The target was a ketosteroid isomerase homolog from Jiangella, possibly a single domain of the full protein. Its binding site combined a partly charged helix, several strands and surrounding loops, and the binder was a helical minibinder of 81 residues. All structures and outcomes here were computed, with each design judged at its predicted interface, and none was measured.

Target sequence: MDTTEITALLDARSAAIHAKDLDRLMSFYADDIVYFDVVPPLFYAGADAMRDRFADWFARWSGPIGQQTEDVHVEDGGDVAVVRMLIRTSGTLATGREVGYWVRATDGLRRGAGGWTIAHEHVSLPVEFPQGTAAMHLVPGG

Starting binder sequence: GLSAREEAIIEVLAELANMVSEDDPELAEEVRELVEDIRENGFDPQSPDFLRVLAKLEDYADQLDEEDRREMEAYLIIFQR

Backbone model:
């Protein structure tokens, strides 16, 4: 299984997020992307909606947005691939507060003539019980 | 009208106001005023009033014991995502 093209795509995506380069970031996503975020709404459909969401997200940070990936696994099925990973998002919020937290991410990718694009992305956090709140403190291995 | 995300932000802020109201009724009032401003004018994540109130909520959370702090910080994720 040759995963080099997909891992290069993931690295380039992380660099675009770090730089808050919205045009570059959107280039990795299909026009018909469906995106499930940690927070409402239930889903985003289409590149325009996804672009608006990323622009809003970038505005929450006063500087670069760190993206550290762990436990990356690529299942390559030829013209379709699934990637699962843990991502630490970190940086300085617009309030001046420094934060860092891990999320779970799954990407569904589609291969076309020009290479791979992300057609589905799902980002999640576990839920704490009984409160029903996001578990923001969990880390890989523990 | 307000977007689904703005409606979620209002609901989270309303809950945060309730959480702080016993200990810091002045902060709770500031949060409720912010909710009314968002209802009227929409949400601006770069608004100085919003950022001031958010920073106060973050400082309040720092003073809580670990369990209560984690719960409140989970509500704040909507402002980080």
């Amino acid at each position: 299984m040759d995963t080099t093209e997909i891992t290069a795509l993931l690295d380039a995506r992380s660099a675009a997020i770090h730089a808050k380069d919205l045009d570059r970031l959107m280039s990795f996503y299909a026009d018909d992307i469906v995106y499930f975020d940690v927070v409402p709404p239930l889903f985003y459909a289409g590149a325009d909606a996804m672009r608006d969401r990323f622009a809003d997200w970038f505005a929450r940070w006063s500087g670069p947005i760190g993206q550290q990936t762990e436990d990356v696994h690529v299942e390559d099925g030829g013209d379709v691939a699934v990637v699962r990973m843990l991502i630490r998002t970190s940086g300085t919020l617009a309030t001046g507060r420094e934060v860092g937290y891990w999320v779970r991410a799954t990407d569904g990718l589609r291969r076309g003539a020009g290479g791979w694009t992300i057609a589905h992305e799902h980002v999640s956090l576990p839920v704490e019980f009984p409160q029903g709140t996001a578990a923001m403190h969990l880390v890989p291995g523990g | 009208g307000l977007s689904a995300r703005e409606e979620a932000i209002i609901e989270v802020l309303a809950e945060l106001a309730n959480m702080v109201s016993e200990d810091d009724p002045e902060l709770a009032e500031e949060v409720r005023e912010l909710v009314e401003d968002i209802r009227e004018n929409g949400f601006d994540p770069q608004s100085p009033d919003f950022l001031r109130v958010l920073a106060k909520l973050e400082d309040y959370a720092d003073q809580l014991d670990e369990e209560d702090r984690r719960e409140m910080e989970a509500y704040l994720i909507i402002f980080q995502r």

At the start, the binder's helix 1 lay against target P40, and helix 3 against target A94, T95 and R97. Helix 4 followed the target loop from Q131 to H137, and the binder's terminal R81 reached target Y35, D37 and R53. Each mutant was built on the running best, initially this starting design.

The first mutant combined E67S, E71L, E73K and I77A. By the model's reckoning, it was a far weaker binder than the running best. Binder I77 had rested on target M136 and E71 on target Q131, while E67 and E73 made only glancing contacts. No reliable pose emerged, so the responsible substitution could not be identified.

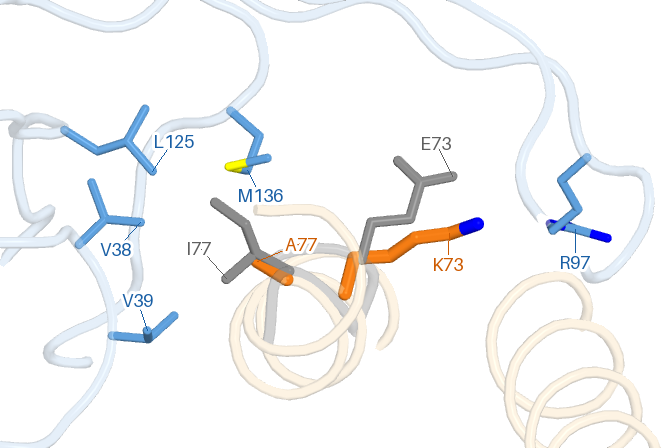
I77A and E73K near target R97, L125 and M136, with old side chains gray, new ones orange and target residues blue. These views use one predicted model apiece and draw its polar contacts as dashes; the text follows the consensus of the predictions, so the two can differ.

The predicted effect of I77V with R81A was, in short, much worse, again without a trustworthy pose. Binder R81 had made a hydrogen bond to target Y35 and a salt bridge to target D37. Alanine can supply neither, a plausible cause, although shortening I77 beside target M136 may also have mattered.

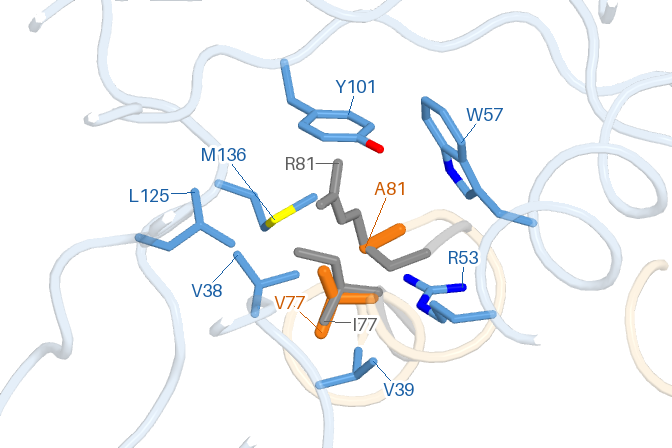
R81A and I77V among target V39, R53, Y101 and M136.

Following A74G, the modelled complex was far more stable, and this mutant became the running best. The alanine in helix 4 had pressed on target T133 and A134, whereas glycine only grazed that loop. Binder I77 gained packing against target Y101 and L125, and binder R5 against target V39. Glycine usually destabilizes a helix, but losing the methyl group here probably let the helix settle more snugly.

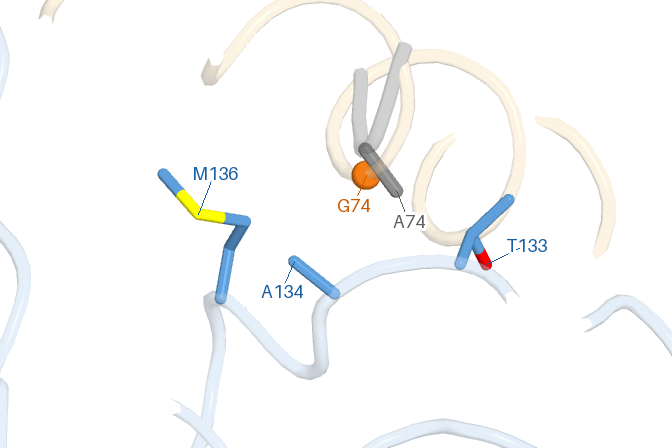
A74G beside target T133, A134 and M136.

The affinity predicted for L54P, D59E, E71Q and F79W together trailed far behind the running best. Binder L54 had packed against target T95, D59 had paired with target R97, E71 had touched target Q131, and the F79 backbone had bonded to target R60. Proline within helix 3 was a natural suspect, but with no dependable pose the effects were inseparable.

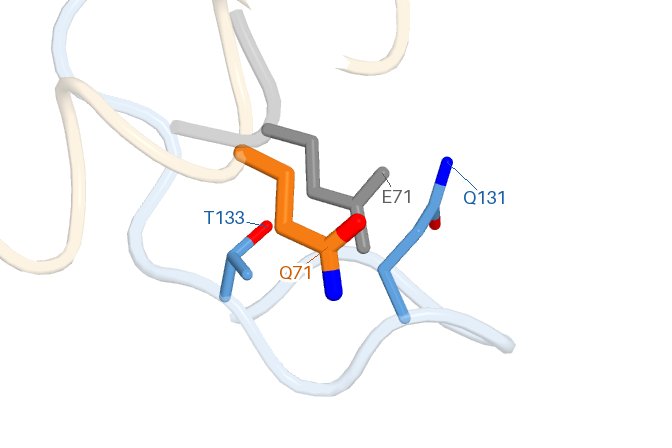
E71Q beside target Q131 and T133.

The model rated D62E about as good a binder as the running best, and it was not kept. The aspartate's salt bridge to target R97 gave way to a faint contact from the longer glutamate, suggesting that this pairing contributed little.

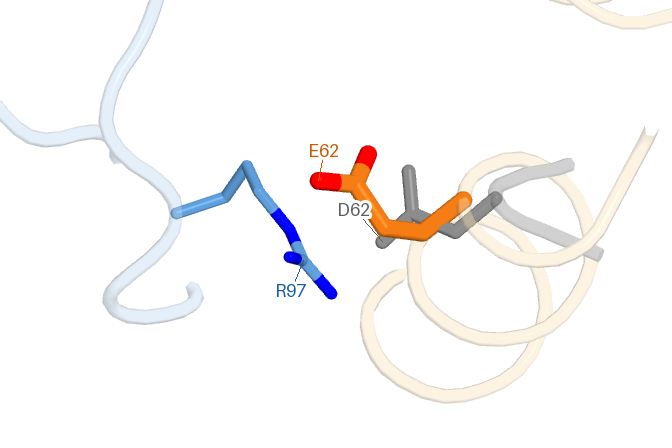
D62E beside target R97.

For L54R, the computed verdict was much worse. The leucine had leaned on target T95, and the arginine mutant had no credible pose. A long, positive side chain probably suited this spot poorly, with target R60 and the greasy L93 nearby.

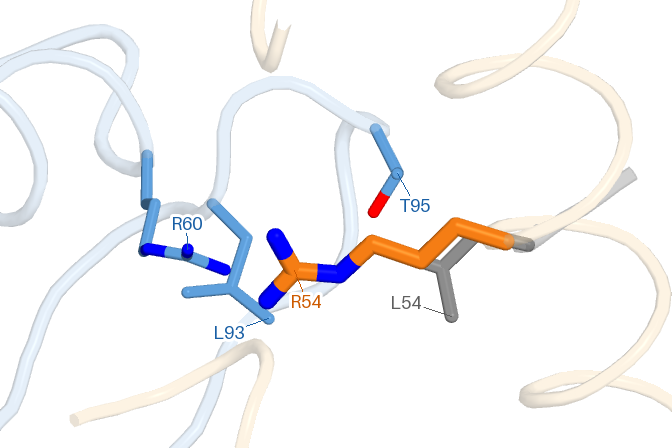
L54R near target R60, L93 and T95.

After D62Q, E73S, I77L and R81Y, the complex was predicted to be much less stable and could not be placed with confidence. These substitutions removed the binder charges facing target R97 and D37, and reshaped the side chain nestled among target Y101, L125, A134 and M136. Any of these might have contributed.

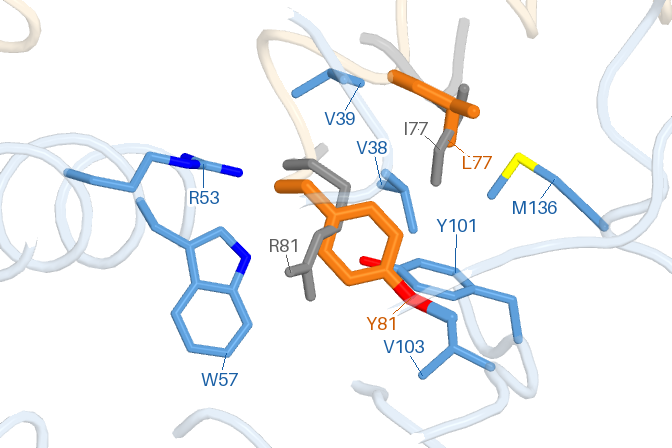
R81Y and I77L among target R53, W57, Y101 and M136.

The expected affinity of E58D fell below that of the running best. The glutamate had hydrogen-bonded to target T95 and formed a salt bridge with target R97. Aspartate retained only packing on R97, and binder A55 also lost touch with T95. A new salt bridge from binder E73 to R97 did not compensate. Since the charge was unchanged, the glutamate's extra reach was probably what counted.

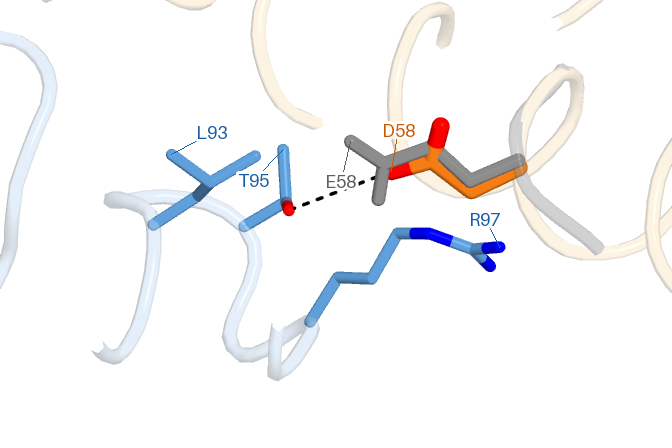
E58D near target L93, T95 and R97.

By the model's estimate, R5K with L76M made a stronger binder, and both were carried forward. Lysine preserved the arginine's hydrogen bond to target Y44 and salt bridge to target D56. It gave up contact with target V39 but no longer crowded the like-charged target R53, perhaps easing repulsion. Binder R70 regained a hydrogen bond to target H137. Position 76 had no lasting target contact with either side chain, though an indirect contribution remained possible.

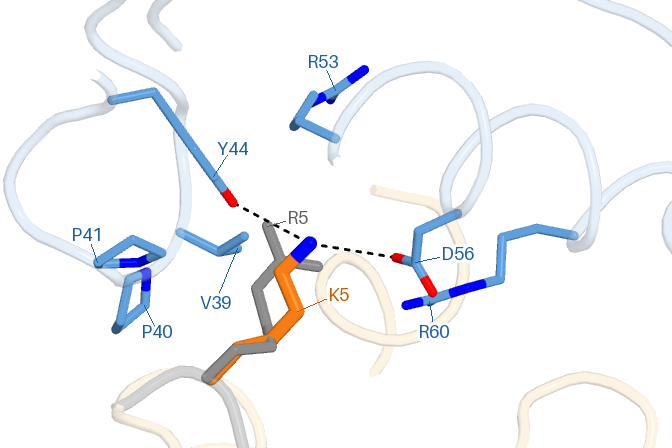
R5K near target V39, Y44, R53, D56 and R60.

The prediction for F43L, A55M, E58D and R70Y came out much worse. Aspartate again lost the hydrogen bond to target T95, despite pairing with target R97, and tyrosine touched target H137 without the arginine's hydrogen bond. Binder M55 still met T95, while position 43 lost its faint contact with target R60. The backbones of binder I78 and F79 also let go of R60, which a new backbone bond from G74 to target A134 did not offset.

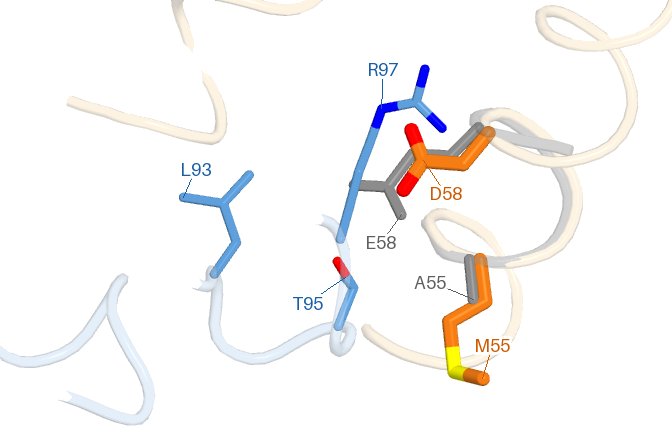
E58D and A55M near target L93, T95 and R97.

With F43W and R81P, the computed complex was far less stable, and no convincing pose was found. Binder F43 had merely brushed target R60, whereas R81 had tied into target Y35, D37, V39 and R53. Losing the arginine seemed the likelier cause, though the bulky tryptophan could not be excluded.

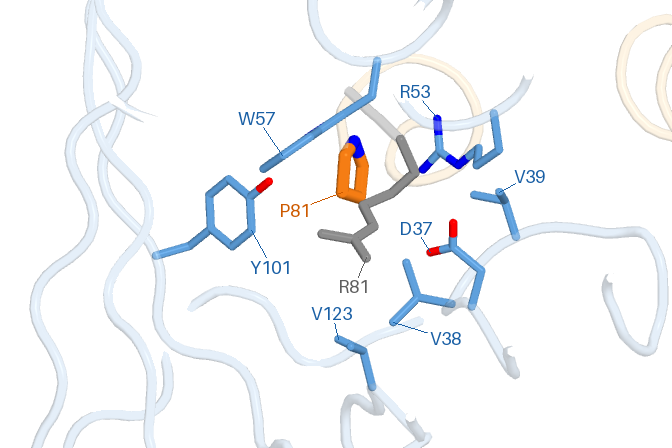
R81P among target D37, V39, R53 and Y101.

The modelled affinity conferred by A4P, K5L, I9E and P45I exceeded that of the running best, and all four were retained. Proline kept the alanine's contact with target P41, and leucine traded the lysine's polar bonds for packing on target V39. Glutamate formed a salt bridge with target R60 where isoleucine had made no steady contact, and binder I45 covered target D56 as well as R60. The backbones of binder Q80 and R81 gained bonds to target W61 and R60, respectively. Better complementarity around R60 was a plausible explanation, but no substitution was isolated.

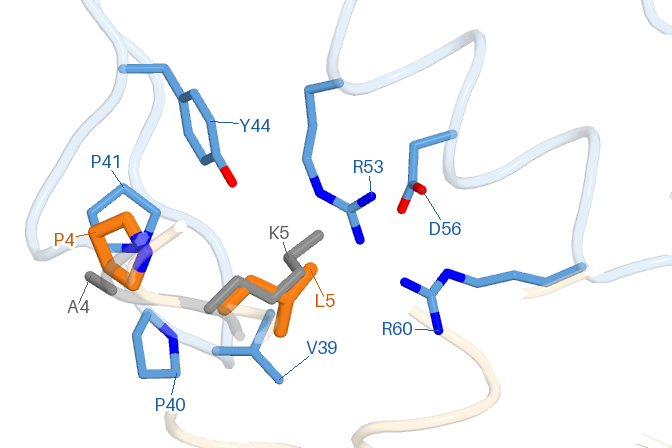
K5L and A4P near target V39, P40, P41 and D56.

Restoring the lysine through L5K gave, by the model's reckoning, a binder about as good as the running best, so leucine stayed. Lysine touched target V39 and recovered the D56 salt bridge, but sat near the positive R60, and contacts elsewhere with target W57, A59 and T95 lapsed. The tie suggested that the preceding gain owed little to leucine itself.

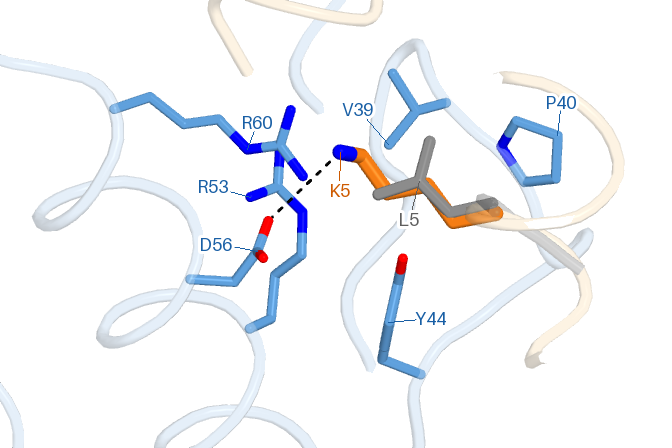
L5K near target V39, D56 and R60.

In a word, L5K with Q80I was predicted to be neutral, and the running best stood. Lysine again paired with target D56 amid like charges. Isoleucine kept the glutamine's backbone bond to target W57 and packing on L93, added Y101, and lost the bond to W61. Position 80 apparently did not need a polar side chain.

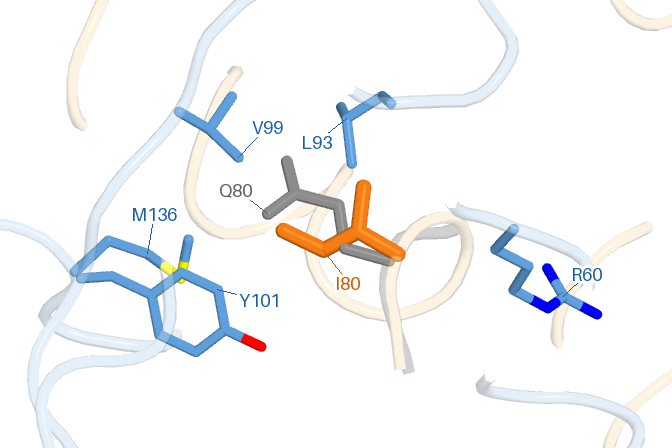
Q80I near target L93, V99 and Y101.

Following L5E, I45A, L54M and E71P, the modelled complex was much less stable. Glutamate left target V39, alanine no longer reached target D56, and methionine only skimmed target T95. Proline still touched target Q131 but may have strained helix 4. Packing thus thinned at several places, with no single culprit established.

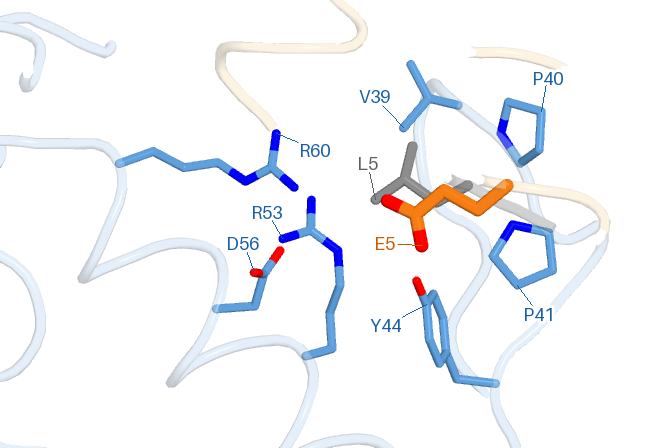
L5E near target V39, P40, P41 and Y44.

The affinity expected from E9K, R70N, E71Q and Y75E lagged far behind the running best. Lysine found target D56 but replaced attraction to target R60 with likely repulsion, and asparagine lost the hydrogen bond to target H137. Binder positions 71 and 75 still met target Q131 and T133, although the latter now lacked an aromatic ring.

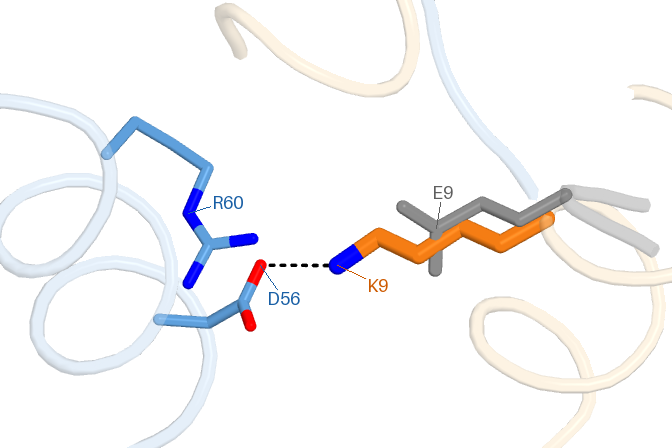
E9K near target D56 and R60.

The model judged the E9F, E67S, Y75R and Q80I mutant a weaker binder than the running best. Phenylalanine forfeited the salt bridge to target R60, serine lost a marginal contact with target Q131, and arginine stayed against target T133. Binder I80 again gained target Y101 and lost W61, while binder I77 slipped off Y101. Because Q80I had been tolerated earlier, the other substitutions were likelier causes.

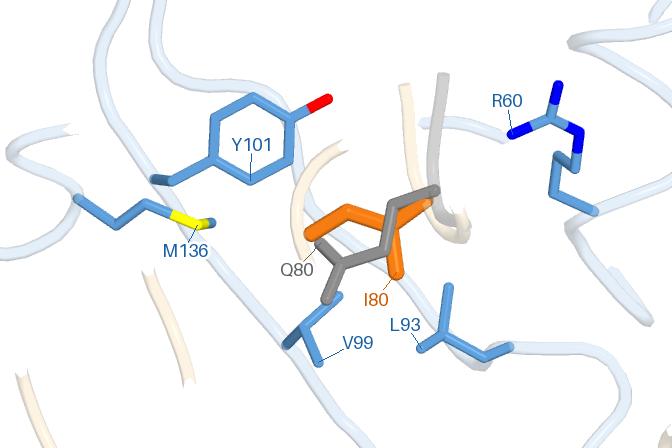
Q80I beside target R60, L93 and Y101.

The best design overall carried A4P, R5L, I9E, P45I, A74G and L76M. It had a confidently modelled interface and was predicted to bind far better than the starting design.

Final binder sequence: GLSPLEEAEIEVLAELANMVSEDDPELAEEVRELVEDIRENGFDIQSPDFLRVLAKLEDYADQLDEEDRREMEGYMIIFQR

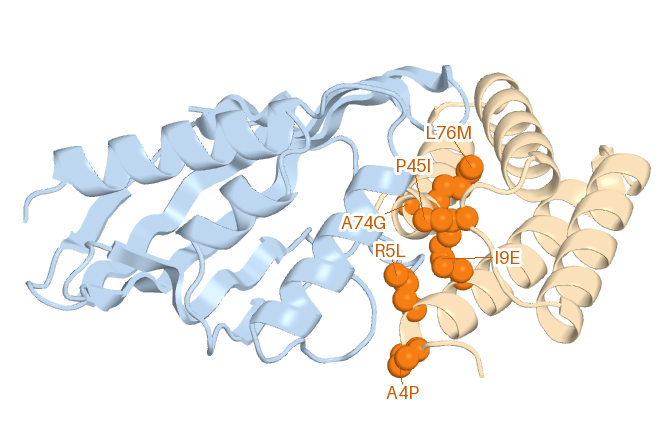
The whole final complex, with the target pale blue, the binder pale orange and side chains that differ from the start as orange spheres.

For this target, the predictions favored a close-fitting helix 4, with glycine at binder position 74 beside target T133 and A134. In helix 3 they favored leucine over arginine at 54, and glutamate over aspartate at 58 to reach target T95. Evidence from combined substitutions also supported isoleucine at 77 against target Y101, L125 and M136, arginine at 81 for target Y35 and D37, and arginine at 70 for target H137. Around target R60, it supported glutamate at binder position 9 and isoleucine at 45. Binder positions 5, 62 and 80 tolerated the limited alternatives that left predicted binding unchanged: lysine, glutamate and isoleucine, respectively. The predictions argued against even a methyl group at 74 and, less certainly, against prolines within helices 3 and 4, a positive charge at 9, or any replacement of I77 or R81.